Interviewer: What surface of the target does the binder cover?

Designer: The target is a NIPSNAP domain-containing protein from Chloroflexota. The binder, a 94-residue minibinder, lays its fourth helix along a surface of strands and helices, where an aromatic patch adjoins a cluster of charges. Every structure and outcome here is a computed prediction, not a laboratory measurement.

Interviewer: The target sequence is: MIVERLVFTAKFGQGDTVVTAFKEWQERFNARFGLSARLLVDVTGPMFTVVVENEYRDMAHMAEVGARERAFFAEPEFQQWFARWSNAVEQGARELYEVVA

The starting binder is: SMSIADREIEALLRELEEIIREAARSGKMDYERVIDILEEILEIVEKSGRMTELLDEIRELIRKAKKAKKENKPAMMIMITKDLDILIYELREA

In silico complex, binder last:
Amino acid sequence: MIVERLVFTAKFGQGDTVVTAFKEWQERFNARFGLSARLLVDVTGPMFTVVVENEYRDMAHMAEVGARERAFFAEPEFQQWFARWSNAVEQGARELYEVVA
Amino acid sequence: SMSIADREIEALLRELEEIIREAARSGKMDYERVIDILEEILEIVEKSGRMTELLDEIRELIRKAKKAKKENKPAMMIMITKDLDILIYELREA
Repeated sequence: MIVERLVFTAKFGQGDTVVTAFKEWQERFNARFGLSARLLVDVTGPMFTVVVENEYRDMAHMAEVGARERAFFAEPEFQQWFARWSNAVEQGARELYEVVA
Repeated sequence: SMSIADREIEALLRELEEIIREAARSGKMDYERVIDILEEILEIVEKSGRMTELLDEIRELIRKAKKAKKENKPAMMIMITKDLDILIYELREA
């Protein structure tokens, strides 16, 4: 089991923009890729933090989903979605974890 | 057993992994070095005639990395990081 963890620092007052975009992704696109995500925001951690966690069975599954995502990324629908939030973040990181327990 | 080309590619992949780890820690990616590594991998794949099904993917990732270098947006860096992880996996499985 692989966990992909996306950690965004939203620009001041833009946290809701990022959360809304990833809720929209879950509602509209996750069925296309067979994925679900957890969305987390700060309570006491750094302000304006949005965390997206995706699970994959293994690296092969992540690669399969990635190929399908790349085909979709060229479409106007994806580009419009990306444009809604990509300028609302000032910093981001992507981390991969293996579940051990 | 690994060929000379396979050992060269593996060394380049380990360097990409270090760049990815640094990007996750610092929030910044060395796009110039990423592009250089991808161009070296592309040359090895073209000359060897092996793994040619990955040529278009490598070329596209080079184009994306050049665009991400120019625009310098965190969201683009994250997409590049994912594409790199997948390419590393695919090259090791080939």

Each candidate is compared with the template, the best design so far. Good or bad for binding: A24S+D85S?

Designer: Bad, by prediction. In the binder's first helix, Ser24 gains a hydrogen bond to the backbone of target Arg94. In its fourth, Asp85 gives way to a serine, trading a salt bridge with that arginine for a hydrogen bond. The lost charge may outweigh the gain.

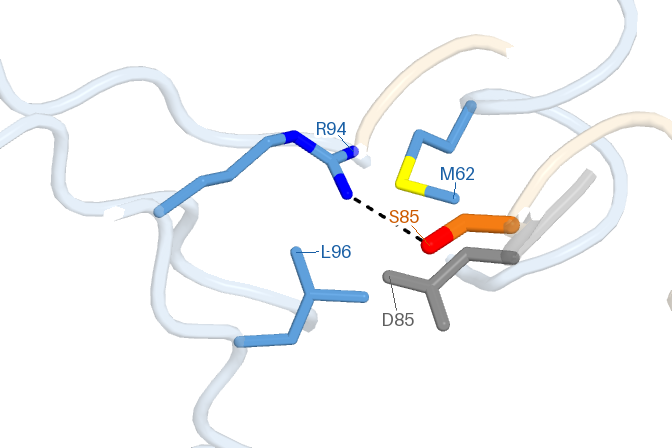
D85S is shown with the old side chain gray, the new one orange, and target Met62, Arg94 and Leu96 blue. These views use one predicted model apiece and draw its polar contacts as dashes; only those that persist from model to model count as bonds in the text.

Interviewer: Suppose I78W+Y89V+E90W were present. Would this be a poorer binder?

Designer: Yes, a far poorer one in the prediction. Binder Ile78 lies against target Leu6 and the strand from Gly92 to Arg94, whereas tryptophan leaves that strand for target Phe8 and Phe82. Binder Val89 keeps only target Met59 among the tyrosine's partners, and binder Trp90 meets target Ala63. The whole binder shifts, perhaps to accommodate the added bulk.

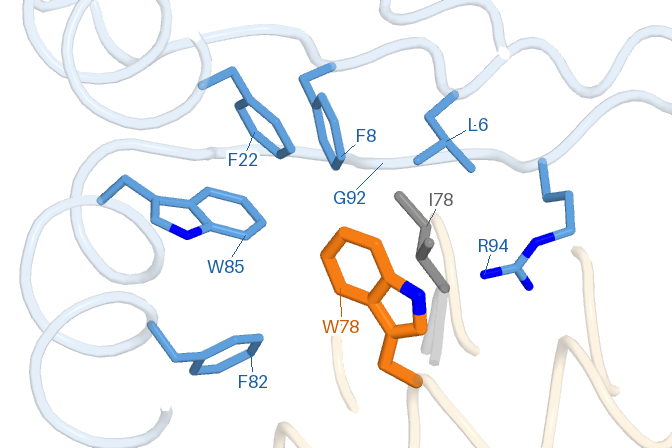
I78W is shown among target Leu6, Phe8, Phe82, Gly92 and Arg94.

Interviewer: Does K64M+D85S make the binder stick better?

Designer: No, predicted binding is worse. Met64, in the binder's third helix, only grazes target Arg70 and Phe73, and binder Ser85 again forfeits the salt bridge to target Arg94. That shared loss casts suspicion on D85S, though it never appears alone.

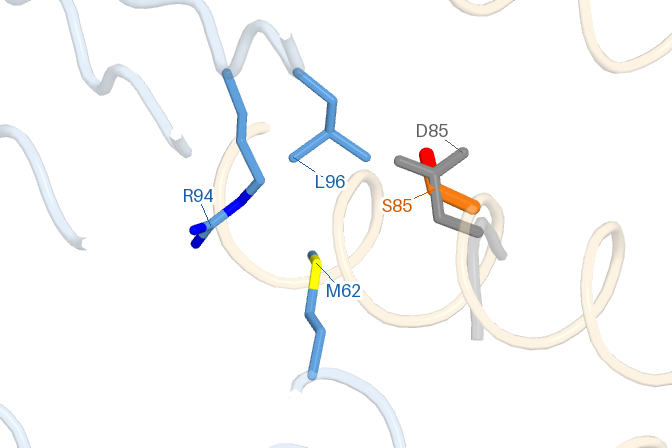
D85S is shown beside target Met62, Arg94 and Leu96.

Interviewer: Is K64W+T81W+K82Q good or bad for binding?

Designer: Neither, as modelled. Binder Lys82 forms salt bridges with target Glu4 and Glu69 and a hydrogen bond with Tyr56; glutamine reduces these to a hydrogen bond with Glu69. Binder Trp64 hardly engages, but Trp81 adds contact with target Ala93, and binder Asp83 pairs with target Arg70, which may compensate.

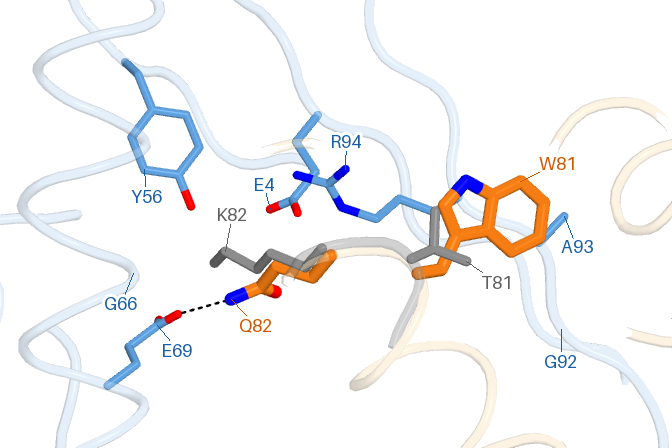
K82Q+T81W is shown with target Glu4, Tyr56, Glu69, Ala93 and Arg94.

Interviewer: Would I78V+D83F make a poorer binder?

Designer: No, a better one by prediction, and it becomes the template. Binder Asp83 scarcely reaches target Arg70, while phenylalanine rests against both Arg70 and Phe73. The smaller binder Val78 keeps target Gly92 and Ala93, exchanging Leu6 and Arg94 for Phe8. A ring covering nonpolar surface plausibly helps, but either replacement could be responsible.

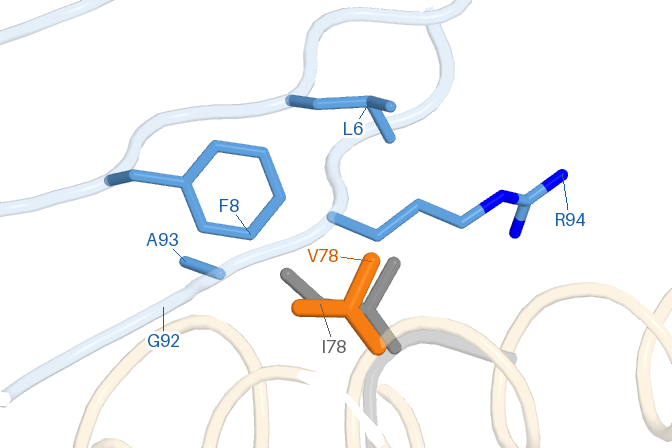
I78V is shown with target Leu6, Phe8, Gly92, Ala93 and Arg94.

Interviewer: Does S26T+M76E+Y89W improve binding?

Designer: No, predicted binding stays roughly where it was, so the template stands. Binder Thr26 merely brushes target Gln91. Binder Glu76 still touches target Phe82, and binder Trp89 covers target Met59, Ala60 and Ala63 just as tyrosine does. The larger ring finds no new partner.

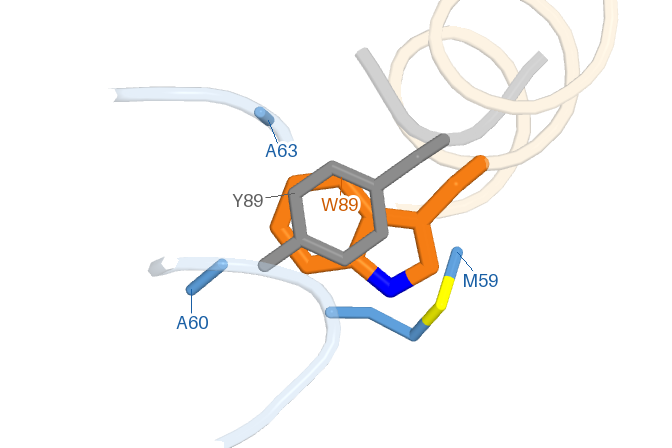
Y89W is shown against target Met59, Ala60 and Ala63.

Interviewer: Good or bad: P74L+M79F+F83L?

Designer: Bad, with a large predicted loss. Binder Leu74 and Leu83 keep their predecessors' partners, and Phe79 reaches beyond target Phe73 and Phe78 to Trp81, Phe82 and Trp85. However, binder Lys73 loses its hydrogen bond to target Asn87. The contacts hardly explain so large a drop; crowding, or losing proline's rigidity at the start of the helix, might.

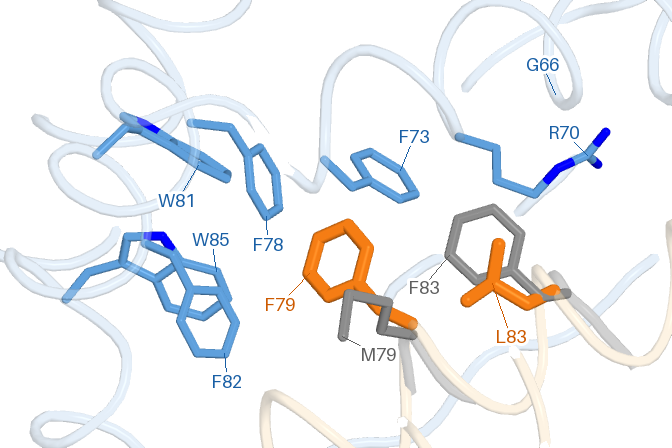
M79F+F83L is shown with target Arg70, Phe73, Phe78, Trp81, Phe82 and Trp85.

Interviewer: Suppose the template carried A24S+K82S. Would it bind less well?

Designer: No, it is predicted to be about as good, and the template is unchanged. Binder Ser82 gives up the lysine's links to target Glu4, Glu69 and Tyr56, while binder Ser24 bonds to the backbone of target Arg94. Either that compensates, or the links are worth little once the cost of stripping water from charges is paid.

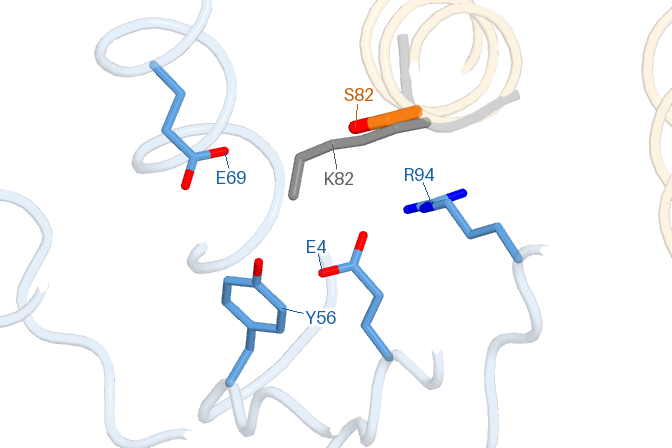
K82S is shown with target Glu4, Tyr56, Glu69 and Arg94.

Interviewer: Does I20E+M29Q+K64M make it stick better?

Designer: Yes, predicted binding improves, and this is the new template. Each position goes from having no stable contact to having a partner. Binder Glu20, in the first helix, forms a salt bridge with target Arg94. Binder Gln29, in a loop, hydrogen-bonds to the backbone of target Gly92, and binder Met64 settles against target Phe73. The broader interface probably helps, though the contributions cannot be separated.

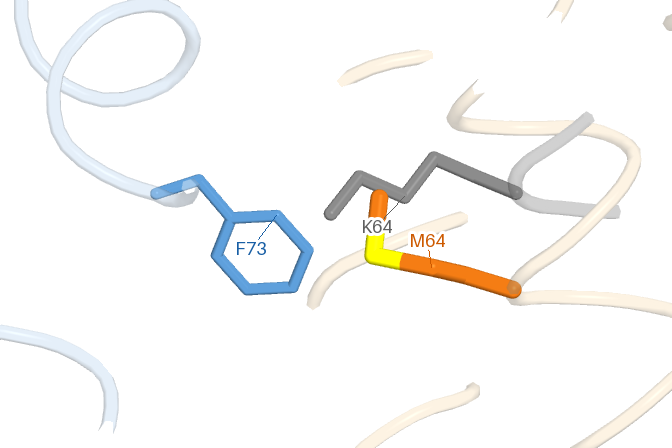
K64M is shown beside target Phe73.

Interviewer: Good or bad for binding: E20N+Q29R?

Designer: Bad, as computed. Neither new binder residue holds a lasting contact, so the salt bridge to target Arg94 and the bond to Gly92 disappear. Binder Met64 remains, which suggests that at least one of those polar links matters.

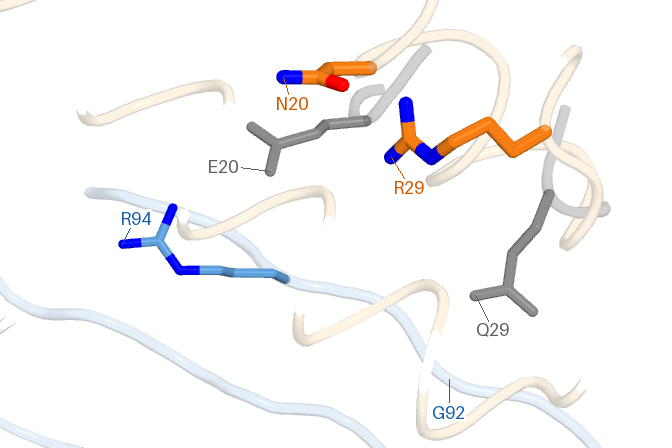
E20N+Q29R is shown with target Gly92 and Arg94.

Interviewer: Would the binder be poorer with E20R+D85R?

Designer: Yes, far poorer by prediction. Both acidic binder residues lose their salt bridges to target Arg94. Binder Arg20 only skims that strand, and Arg85 lies against target Met59 and Leu96. Surrounding an arginine with positive charges probably turns attraction into repulsion.

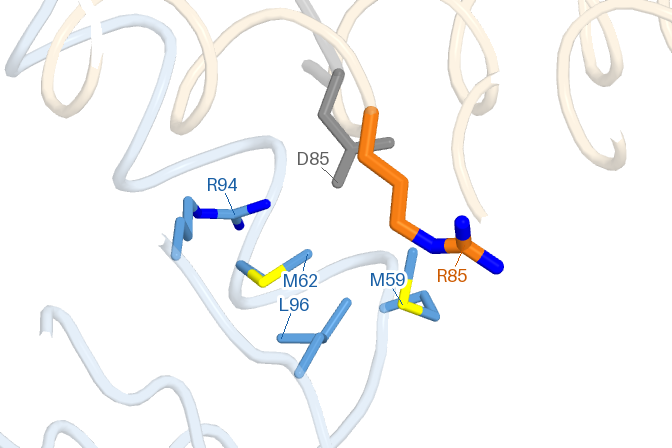
D85R is shown with target Met59, Met62, Arg94 and Leu96.

Interviewer: Does E20N+T81Y strengthen binding?

Designer: No, it makes predicted binding much worse. Binder Asn20 bonds to the backbone of target Arg94 in place of the salt bridge. Binder Tyr81 leans on that arginine, where threonine has no consistent contact, and binder Lys73 loses its bond to target Asn87. Neutral contacts seem a poor substitute for the charge pair, though the tyrosine's bulk may also interfere.

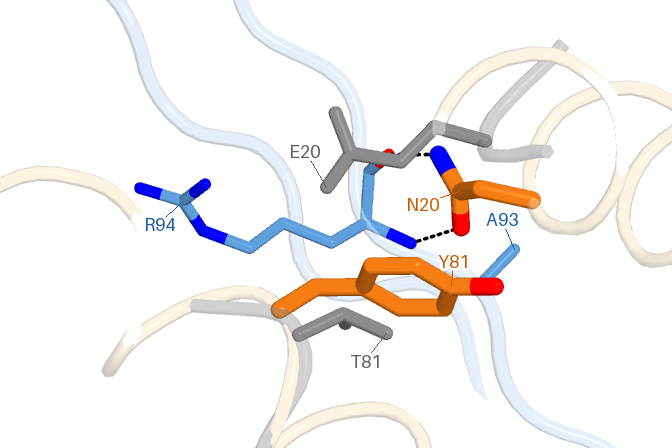
E20N+T81Y is shown beside target Ala93 and Arg94.

Interviewer: Is P74Y+F83Y good or bad?

Designer: Bad, by a wide predicted margin. Binder Tyr74 keeps the proline's contacts with target Glu90 and Gln91, and binder Tyr83 even adds a hydrogen bond to target Glu69. Yet binder Glu20 loses its bridge to target Arg94, and binder Ala24 parts from target Glu95. The larger side chains may be displacing the first helix.

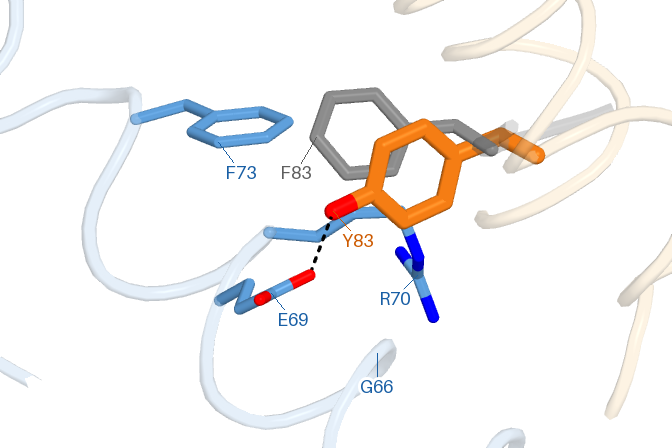
F83Y is shown with target Gly66, Glu69, Arg70 and Phe73.

Interviewer: Suppose A23I+K82Y were present. Would binding suffer?

Designer: Yes, severely in the prediction. Binder Ile23 loses the alanine's contact with target Ala93. Binder Tyr82 swaps the lysine's salt bridges for hydrogen bonds to target Glu69 and the Gly66 backbone, while binder Glu20, Ala24 and Met64 lose contacts. Since earlier candidates tolerate serine or glutamine at 82, bulk at either position is a likelier cause than lost charge.

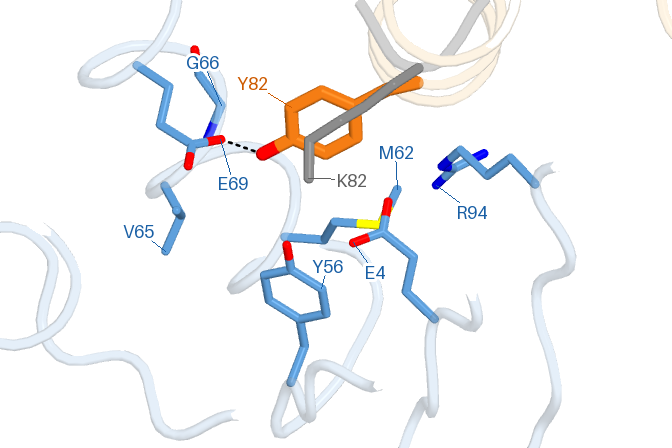
K82Y is shown among target Glu4, Tyr56, Met62, Gly66, Glu69 and Arg94.

Interviewer: Does E20L+M76E+I86E help the binder stick?

Designer: No, modelled binding is far worse. Binder Leu20 cannot form the bridge to target Arg94, binder Glu76 loses target Phe73, and binder Glu86 loses target Met62 while staying against Ala63 and Gly66. Placing charges against nonpolar surface is probably costly, although M76E also occurs in an earlier candidate that holds level.

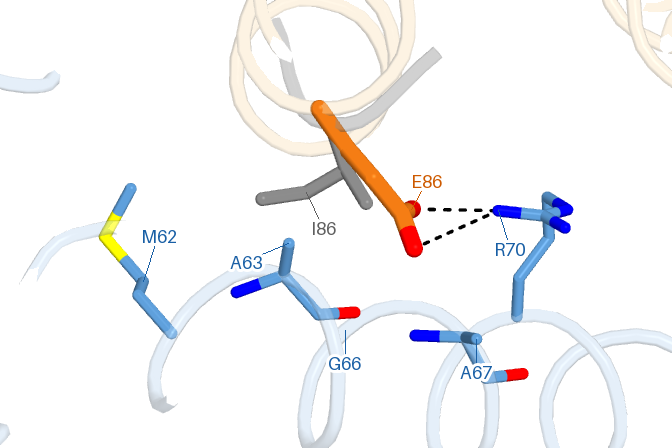
I86E is shown with target Met62, Ala63, Gly66, Ala67 and Arg70.

Interviewer: Good or bad for binding: A24Y+L54Y+D85Y?

Designer: Bad, according to the prediction. Binder Tyr24 touches target Glu95 as alanine does, and binder Tyr54, like leucine, hardly reaches target Arg70. Binder Tyr85 spreads over target Met59, Met62, Arg94 and Leu96 but sacrifices the salt bridge, a loss the extra surface apparently fails to repay.

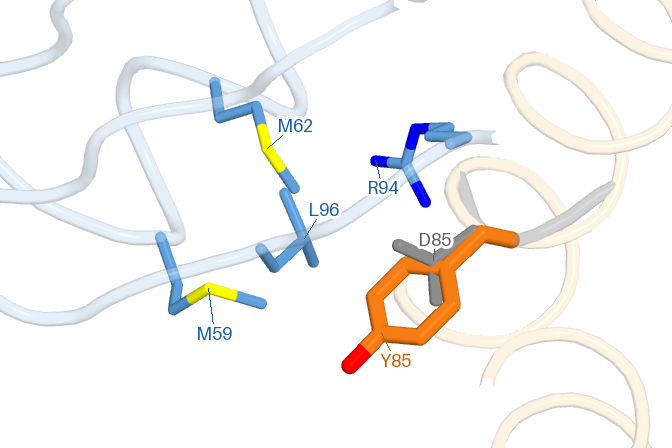
D85Y is shown with target Met59, Met62, Arg94 and Leu96.

Interviewer: Which design comes out best overall?

Designer: The one carrying I78V+D83F and I20E+M29Q+K64M. It is predicted to bind far better than the start, with a confidently modelled interface. Its sequence is: SMSIADREIEALLRELEEIEREAARSGKQDYERVIDILEEILEIVEKSGRMTELLDEIRELIRMAKKAKKENKPAMMVMITKFLDILIYELREA

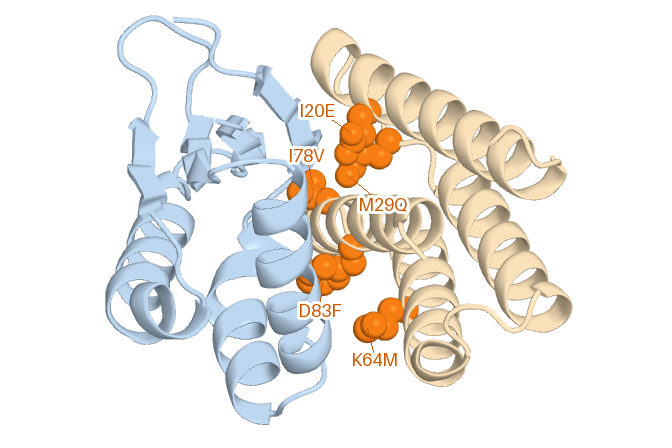
The whole final complex is shown with the target pale blue, the binder pale orange, and side chains that differ from the start as orange spheres.

Interviewer: What does this target want from a binder?

Designer: The predictions favor acidic side chains at binder positions 20 and 85, both paired with target Arg94. Every candidate replacing either fares worse, though always alongside other replacements. Binder Gln29 and Lys73 add hydrogen bonds from loops.

The favored nonpolar face has compact Val78 against the target's strands, Met64, Met76, Met79 and Phe83 around target Phe73, and the binder's Ile86 and Tyr89 along the target helix bearing Ala63. Binder Pro74 and Ala75 hold the start of the fourth helix, while position 82 seems to accept lysine or a smaller polar residue.

The predictions argue against replacing the acids near target Arg94 with positive charges and, less certainly, against an acid at binder position 86 or bulkier residues at 23, 74, 78, 79, 82 and 83. A larger side chain can gain neighbors while the interface as a whole loses.